Substitutions in a minibinder against a Paenibacillus HEPN domain protein

The target is a RiboL-PSP-HEPN domain-containing protein from Paenibacillus.

Target sequence: MKRGEYVGNSSDISGKVASQSYMAEMHNDGLYFLEQAKKATDEFLKRRFLRASIIYFCTSVEAAMCRIVSDKLVQIEHELEQGDEYIELKNSLNDPNGTPPRFFRSIDGKIKVVEDIFGSKIPLSIKRPYKQLTFLRNKIIHYSNSYKSQIYATGKVEKLAYGAPDVVDKFLSILFGYINLSDGYYKNRTSRY

Starting binder sequence: GDDLSDEEKKKLKKELKELQVIIDALIALVEALEKKAKTSSAKSDFKNLIGQLKNQYDLVEEFLDEPSKEFVEFVKDLIKNALKDIVSAVKKAQ

This is the structural model for those sequences.
Amino acid sequence: MKRGEYVGNSSDISGKVASQSYMAEMHNDGLYFLEQAKKATDEFLKRRFLRASIIYFCTSVEAAMCRIVSDKLVQIEHELEQGDEYIELKNSLNDPNGTPPRFFRSIDGKIKVVEDIFGSKIPLSIKRPYKQLTFLRNKIIHYSNSYKSQIYATGKVEKLAYGAPDVVDKFLSILFGYINLSDGYYKNRTSRY
Amino acid sequence: GDDLSDEEKKKLKKELKELQVIIDALIALVEALEKKAKTSSAKSDFKNLIGQLKNQYDLVEEFLDEPSKEFVEFVKDLIKNALKDIVSAVKKAQ
Repeated sequence: MKRGEYVGNSSDISGKVASQSYMAEMHNDGLYFLEQAKKATDEFLKRRFLRASIIYFCTSVEAAMCRIVSDKLVQIEHELEQGDEYIELKNSLNDPNGTPPRFFRSIDGKIKVVEDIFGSKIPLSIKRPYKQLTFLRNKIIHYSNSYKSQIYATGKVEKLAYGAPDVVDKFLSILFGYINLSDGYYKNRTSRY
Repeated sequence: GDDLSDEEKKKLKKELKELQVIIDALIALVEALEKKAKTSSAKSDFKNLIGQLKNQYDLVEEFLDEPSKEFVEFVKDLIKNALKDIVSAVKKAQ
């Protein structure tokens, strides 16, 4: 285990900018709910914990992408021309009341911005599993008549949830290669709770 | 890279290890820059870059047994990005 990747000190979260600690909080919550799902004997309780785990794991990566985009855009703001849409994005990400532009609201949009501002393409073998996980998260959140509950019966939700730590950790490791986000990130597969 | 022969995987793994040597050299360079930096702001910038490069090294290490040409090109892009950041930090420190 690499010592620099595990920080069990809760003071790293206290008093820091919320965006710096949010990724780590969501990741740890994802782990916690996954642990609860493994213990649950009641099927509806298990489904609740699996849904929560997927949502929190996906949110942790979204938080990381927002943070590295914000940091990078601040870093390069002097290179952006007046009226550049990335100036608008930077301002919205740094405004607590801001709403990001439409091109940055979807997972695909966020990934495209990351790839553009860092000048690189995230490997498909890492990108595709995360996008699959977010597709499931979207179905969980936007449950409708067209969404069939049989996905729970086939065990697909459970399989994707148990695989989520690997998927998310690989994607986060990619992002940490762009900008060092060591604030409270954990590769430990056990929650702090 | 799903259908790579064992020979192709060995070649890509060797290439990734060579990129790790480059990353190690950059870590050593930025560590020297950090040691010589005269302001706490410059030292902080260089420390962040050292962490970034160590993350790149560790990332390559995790994927040595599952190499792909796509991943090799991605690591090259990460190194290019880090070089730009190093140059920028040096200019800012002057």

Every structure here is predicted, and every gain or loss comes from comparing computed interfaces, not from measurement.

Trial 1 makes E70Y+N81L in the starting binder, the first baseline, and the result is a large predicted loss. Both positions lie on binder helix 3. E70 rests against target P123 and L124 and hydrogen bonds to the L124 backbone, whereas tyrosine keeps only the P123 contact. L81 sits more firmly on target F118 and Y178 than asparagine does, but binder F74 loses target I122 and binder L78 loses target G177. The new side chains may unsettle their neighbors on the helix.

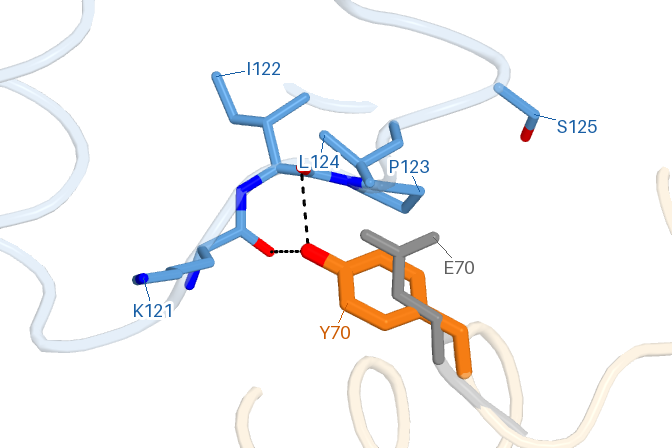
Binder E70Y beside target P123 and L124, with the old side chain gray, the new one orange and target residues blue. Only one of the repeated predictions is pictured each time, with dashes for its possible hydrogen bonds; only those that persist from model to model count as bonds in the text.

Trial 2, Q52D+E70Q, also gives a large predicted loss. In the baseline, Q52 on helix 2 lies against target Y178 and I179 and hydrogen bonds to the Y178 backbone. Aspartate is shorter, charged and unable to donate a hydrogen bond, so it plausibly suits this hydrophobic patch poorly. E70Q meanwhile removes the charge beside target L124. The variant cannot be placed reliably on the target, leaving no new contacts to test either explanation.

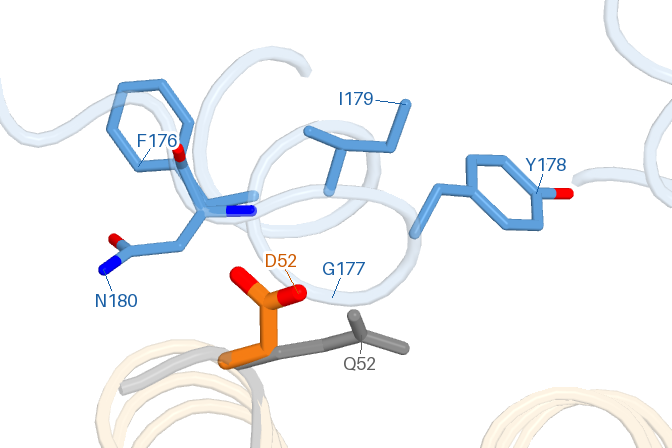
Binder Q52D, overlaid on the baseline pose, near target Y178 and I179.

In trial 3, D58Q+L78S brings a large predicted loss. Position 58 on helix 2 goes from no stable contact to grazing target R3 and G4. On helix 3, L78 covers target G177 and Y178, while the small, polar serine only brushes S120 and Y178. Binder F74 also loses target K121 and I122. Reduced hydrophobic packing is the likelier cause.

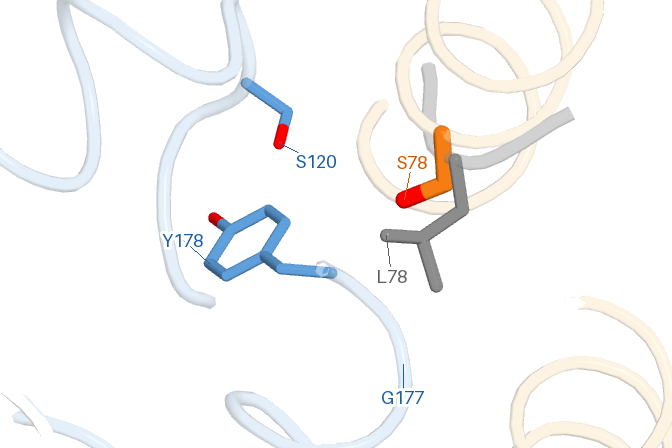
Binder L78S with target S120, G177 and Y178.

Trial 4 tries L78I+D85E and yields a predicted loss, though a less severe one. Farther along helix 3, glutamate at 85 preserves the salt bridge that aspartate makes with target K72. Isoleucine at 78 keeps target Y178 but gives up G177, and binder F74 again loses target K121 and I122. Isoleucine branches closer to the backbone than leucine, which suggests that shape matters here as well as hydrophobicity.

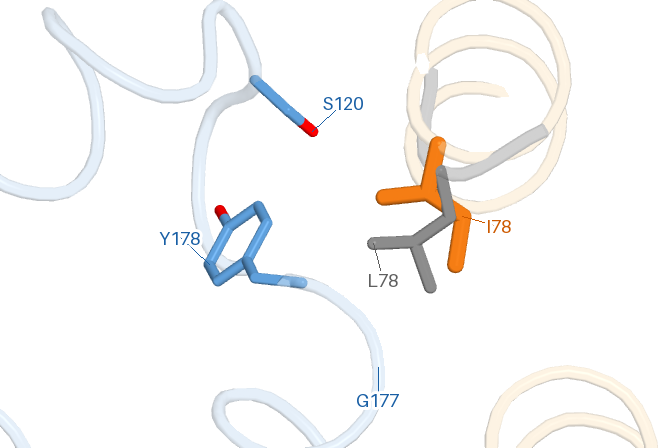
Binder L78I with target S120, G177 and Y178.

Trial 5 combines L59W+E70K+F74L+L78N, for a large predicted loss. In the baseline, L59 on helix 2 meets target S173 and I174, and F74 on helix 3 spreads across target S120 through P123, I174 and Y178. The variant enlarges the first, shrinks the second, reverses the charge at 70 and makes 78 polar. No dependable pose emerges, and the blame cannot be divided.

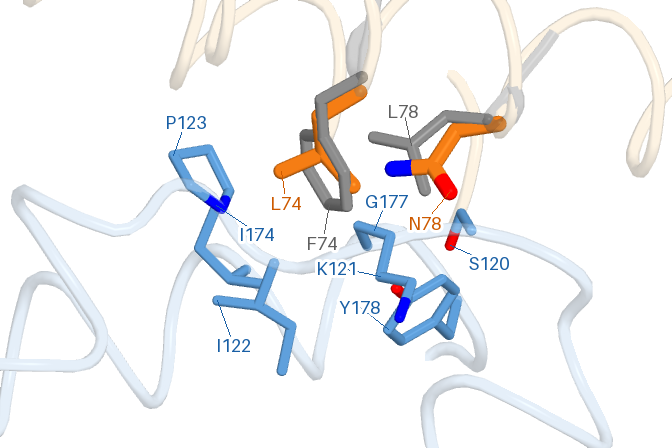
Binder F74L+L78N, overlaid on the baseline pose, near target P123, I174 and Y178.

With Q52R+Q56R+D77S+N81K, trial 6 ends in a large predicted loss. The baseline's Q52 and Q56 on helix 2 hydrogen bond to the target backbone at Y178 and G177, respectively. On helix 3, D77 leans on target S120 and N81 lies near target K72. Every substitution makes the binder more positive, which may be unwelcome near the target's lysines, but there is no trustworthy pose to confirm this.

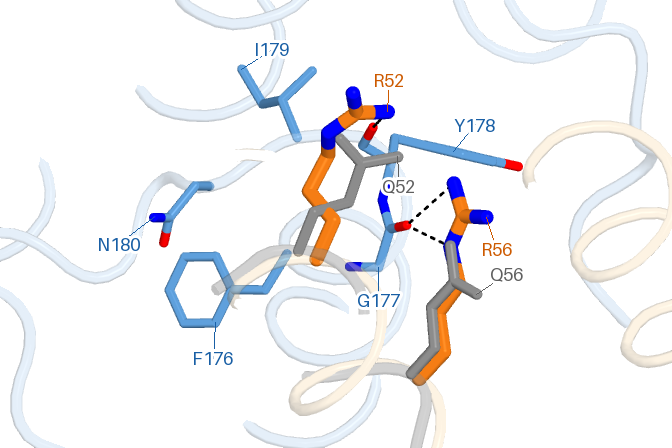
Binder Q52R+Q56R with target F176 through N180.

Trial 7 introduces E62L+L64Y and produces a predicted gain. Both sites are on helix 2. Position 62 trades a salt bridge with target K187 for leucine packing against target K170. Lysine has a long hydrocarbon stem, and covering it may be worth more than an ion pair that competes with water. Position 64 makes no lasting target contact as either residue, although an indirect contribution remains possible. Both substitutions enter the baseline.

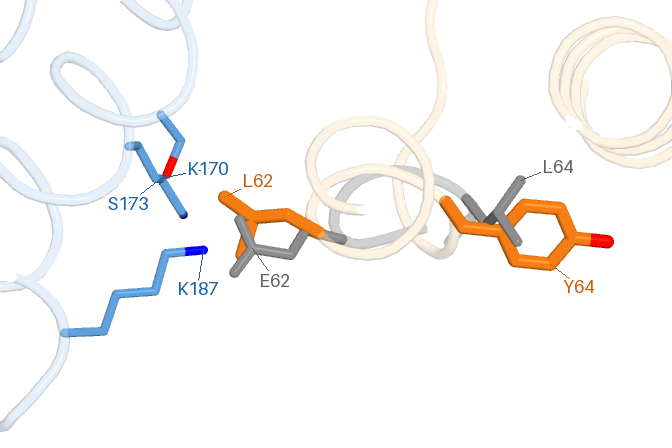
Binder E62L+L64Y with target K170, S173 and K187.

Trial 8, Q52M+E70A, is a predicted gain as well. Methionine gives up the hydrogen bond to the target Y178 backbone but stays against Y178 and I179, where a flexible nonpolar chain seems a good match. Alanine drops the hydrogen bond to target L124 and only skims P123. Neither bond appears essential, so their removal alone is unlikely to explain trials 1 and 2. The baseline takes on both substitutions.

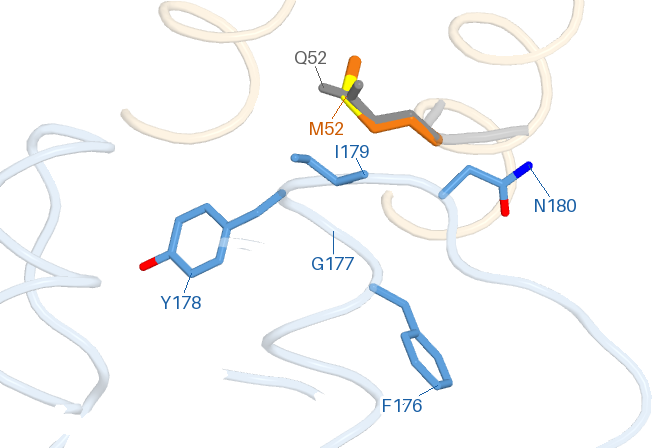
Binder Q52M beside target Y178 and I179.

In trial 9, K54D+N81G leads to a large predicted loss. K54 on helix 2 has no regular target partner, but aspartate forms a salt bridge with target K159 in a shifted pose. Position 81 moves from the edge of target K72, F118 and Y178 to faint contact with L124 and R128, and binder F71 leaves target P123. The reversed charge may draw the binder out of place, or glycine may loosen helix 3.

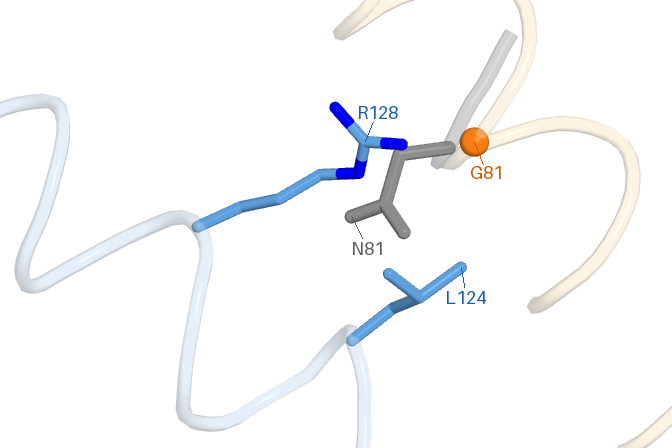
Binder N81G near target L124 and R128, with the baseline binder overlaid on the variant's pose.

Trial 10 pairs L59A+A70L and shows a large predicted loss. Alanine removes most of the side chain that covers target S173 and I174, while leucine adds bulk where A70 lightly meets target P123. A gap at 59 or crowding at 70 could be responsible, but the variant's placement is too uncertain to tell.

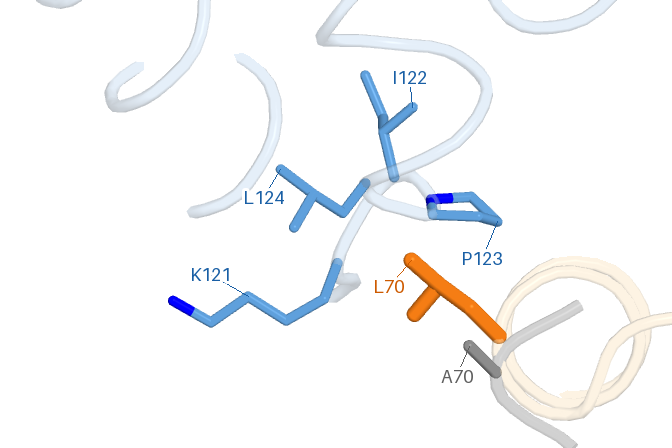
Binder A70L, overlaid on the baseline pose, near target K121 through L124.

For trial 11, Q56E+L59F, the outcome is a large predicted loss. The binder adopts a different pose. Position 56 leaves target G177 for a salt bridge with R128, and position 59 leaves target S173 and I174 for Q132, F135 and L160. Glutamate cannot donate a hydrogen bond as glutamine can, and phenylalanine may be too bulky for the leucine's place. New contacts can look attractive individually and still belong to a poorer predicted interface.

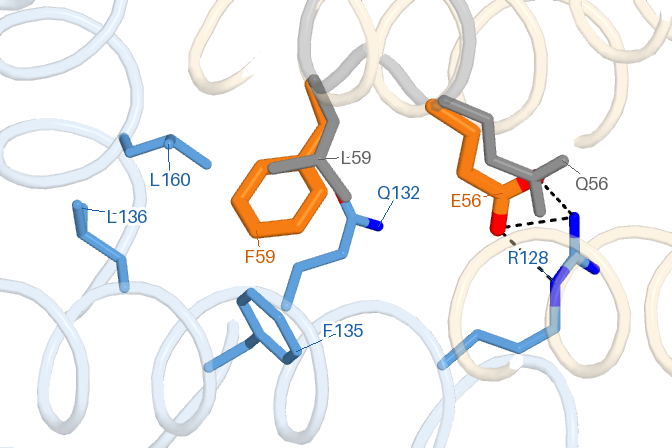
Binder Q56E+L59F near target R128, Q132, F135 and L160, with the baseline binder overlaid on the variant's pose.

Trial 12 applies M52Q+F71L and incurs a large predicted loss. Glutamine recovers its hydrogen bond to the target Y178 backbone and still lies against Y178 and I179. On helix 3, leucine at 71 hardly reaches target P123, on which the phenylalanine rests, and binder N81 gains a hydrogen bond to the target F118 backbone. Less nonpolar contact may outweigh the added bonds, but these modest changes do not explain the size of the loss.

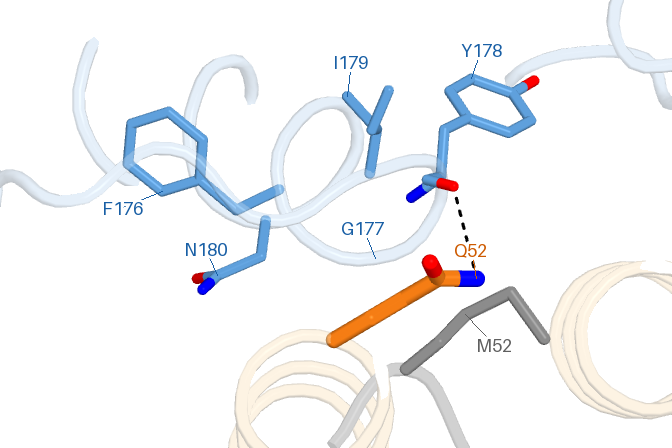
Binder M52Q beside target Y178 and I179.

Trial 13, N48L+F71Y+F74Y+D85T, comes out as a large predicted loss. In the baseline, N48 on helix 2 just reaches target N180, both phenylalanines contact target P123, and D85 engages target K72 and Q75. Tyrosines add hydroxyls that may be hard to accommodate, and threonine cannot form the K72 salt bridge. With no reliable pose for the variant, these remain inferences.

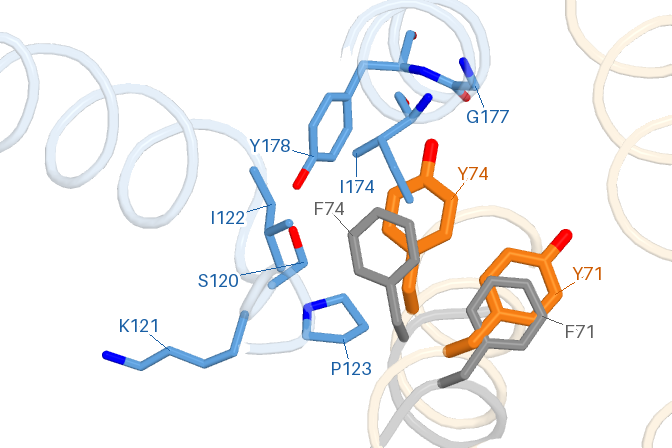
Binder F71Y+F74Y, overlaid on the baseline pose, near target P123, I174 and Y178.

In trial 14, Q56R+D77G registers a large predicted loss. Arginine keeps the packing and backbone hydrogen bond at target G177 and extends both to Y178. Glycine retains only a trace of D77's contact with target S120, although the backbone of binder F74 gains a hydrogen bond to that serine. Elsewhere, binder N55 and L62 lose their packing against target F176 and K170, respectively. That lost packing, or glycine's poor fit to a helix, may cost more than the new bonds return.

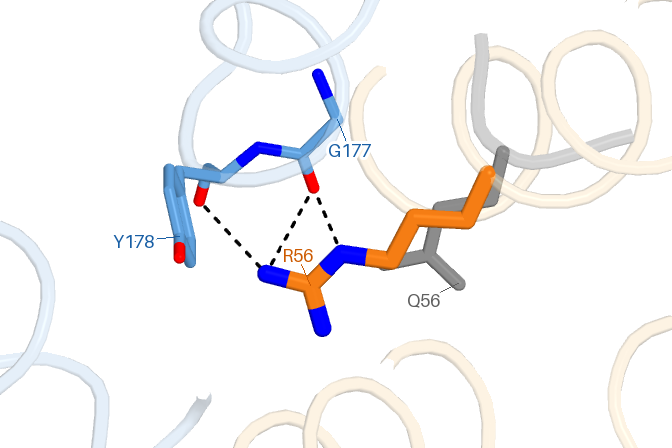
Binder Q56R with target G177 and Y178.

Trial 15 makes K17R+D58N+F74L+S88R and delivers a predicted gain. Binder positions 17, 58 and 88 previously have no consistent target contact. Now R17 on helix 1 grazes target M1 and R3, while N58 lies against target E5 and Y6 and hydrogen bonds to the Y6 backbone. Binder D24, I27 and K54 also gather around that tyrosine. On helix 3, R88 stretches across target Q75 and I76 and forms a salt bridge with E79, despite the nearby positive charge of target K72.

There are sacrifices too. L74 keeps only target P123 and I174, binder F71 loses its packing on P123, and binder D85 loses its hydrogen bond to target Q75. The wider footprint probably outweighs these, though no substitution can be credited alone. F74L appears both here and in trial 5, a reminder that a group's outcome is not a verdict on each member. All four substitutions are kept.

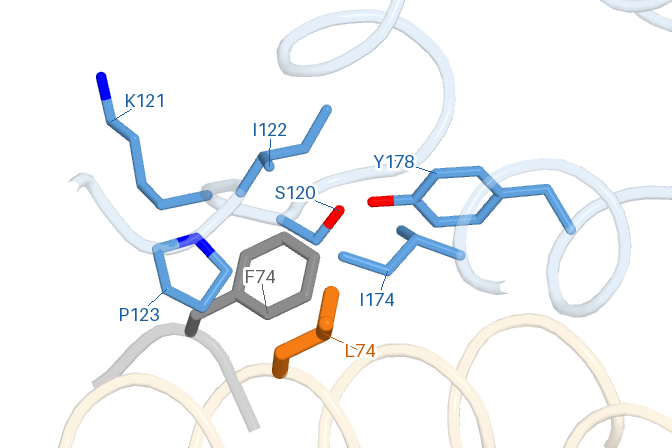
Binder F74L with target S120 through P123, I174 and Y178.

The best design overall carries K17R+Q52M+D58N+E62L+L64Y+E70A+F74L+S88R, a large predicted gain over the start, and its interface is modelled with confidence.

Final binder sequence: GDDLSDEEKKKLKKELRELQVIIDALIALVEALEKKAKTSSAKSDFKNLIGMLKNQYNLVELFYDEPSKAFVELVKDLIKNALKDIVRAVKKAQ

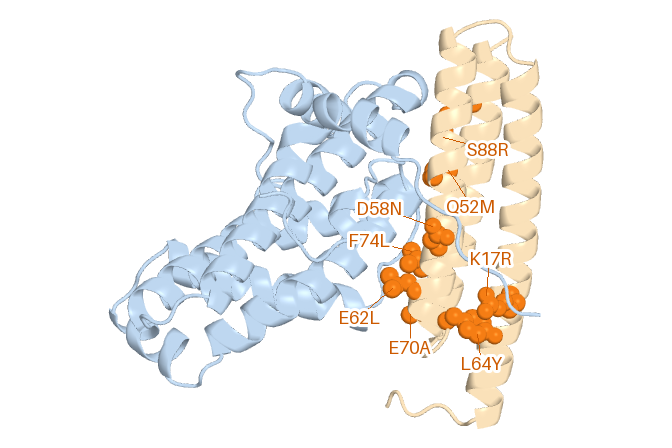
The whole final complex, with the target pale blue, the binder pale orange and side chains that differ from the start as orange spheres.

Against this target, the predictions favor a nonpolar center: binder M52 on target Y178 and I179, L59 on target S173 and I174, and L78 on target G177 and Y178. Binder F63, never varied, covers target I126 and K170, and either leucine or phenylalanine at 74 covers target P123 and I174. Around this center they favor neutral amides at binder 55, 56 and 58 that hydrogen bond to the target backbone, a cluster of contacts around target Y6, an acid at 85 facing target K72, and arginine at 88 facing target E79. Alanine suffices at binder 70.

The predictions disfavor variants with charge at binder 52 or 56, alanine or an aromatic ring at 59, a polar or beta-branched residue at 78, or glycine at 77 or 81. Because every trial changes several residues, these preferences are inferred from combinations. Taken together, they favor extending the edges of the interface while keeping its central packing in place.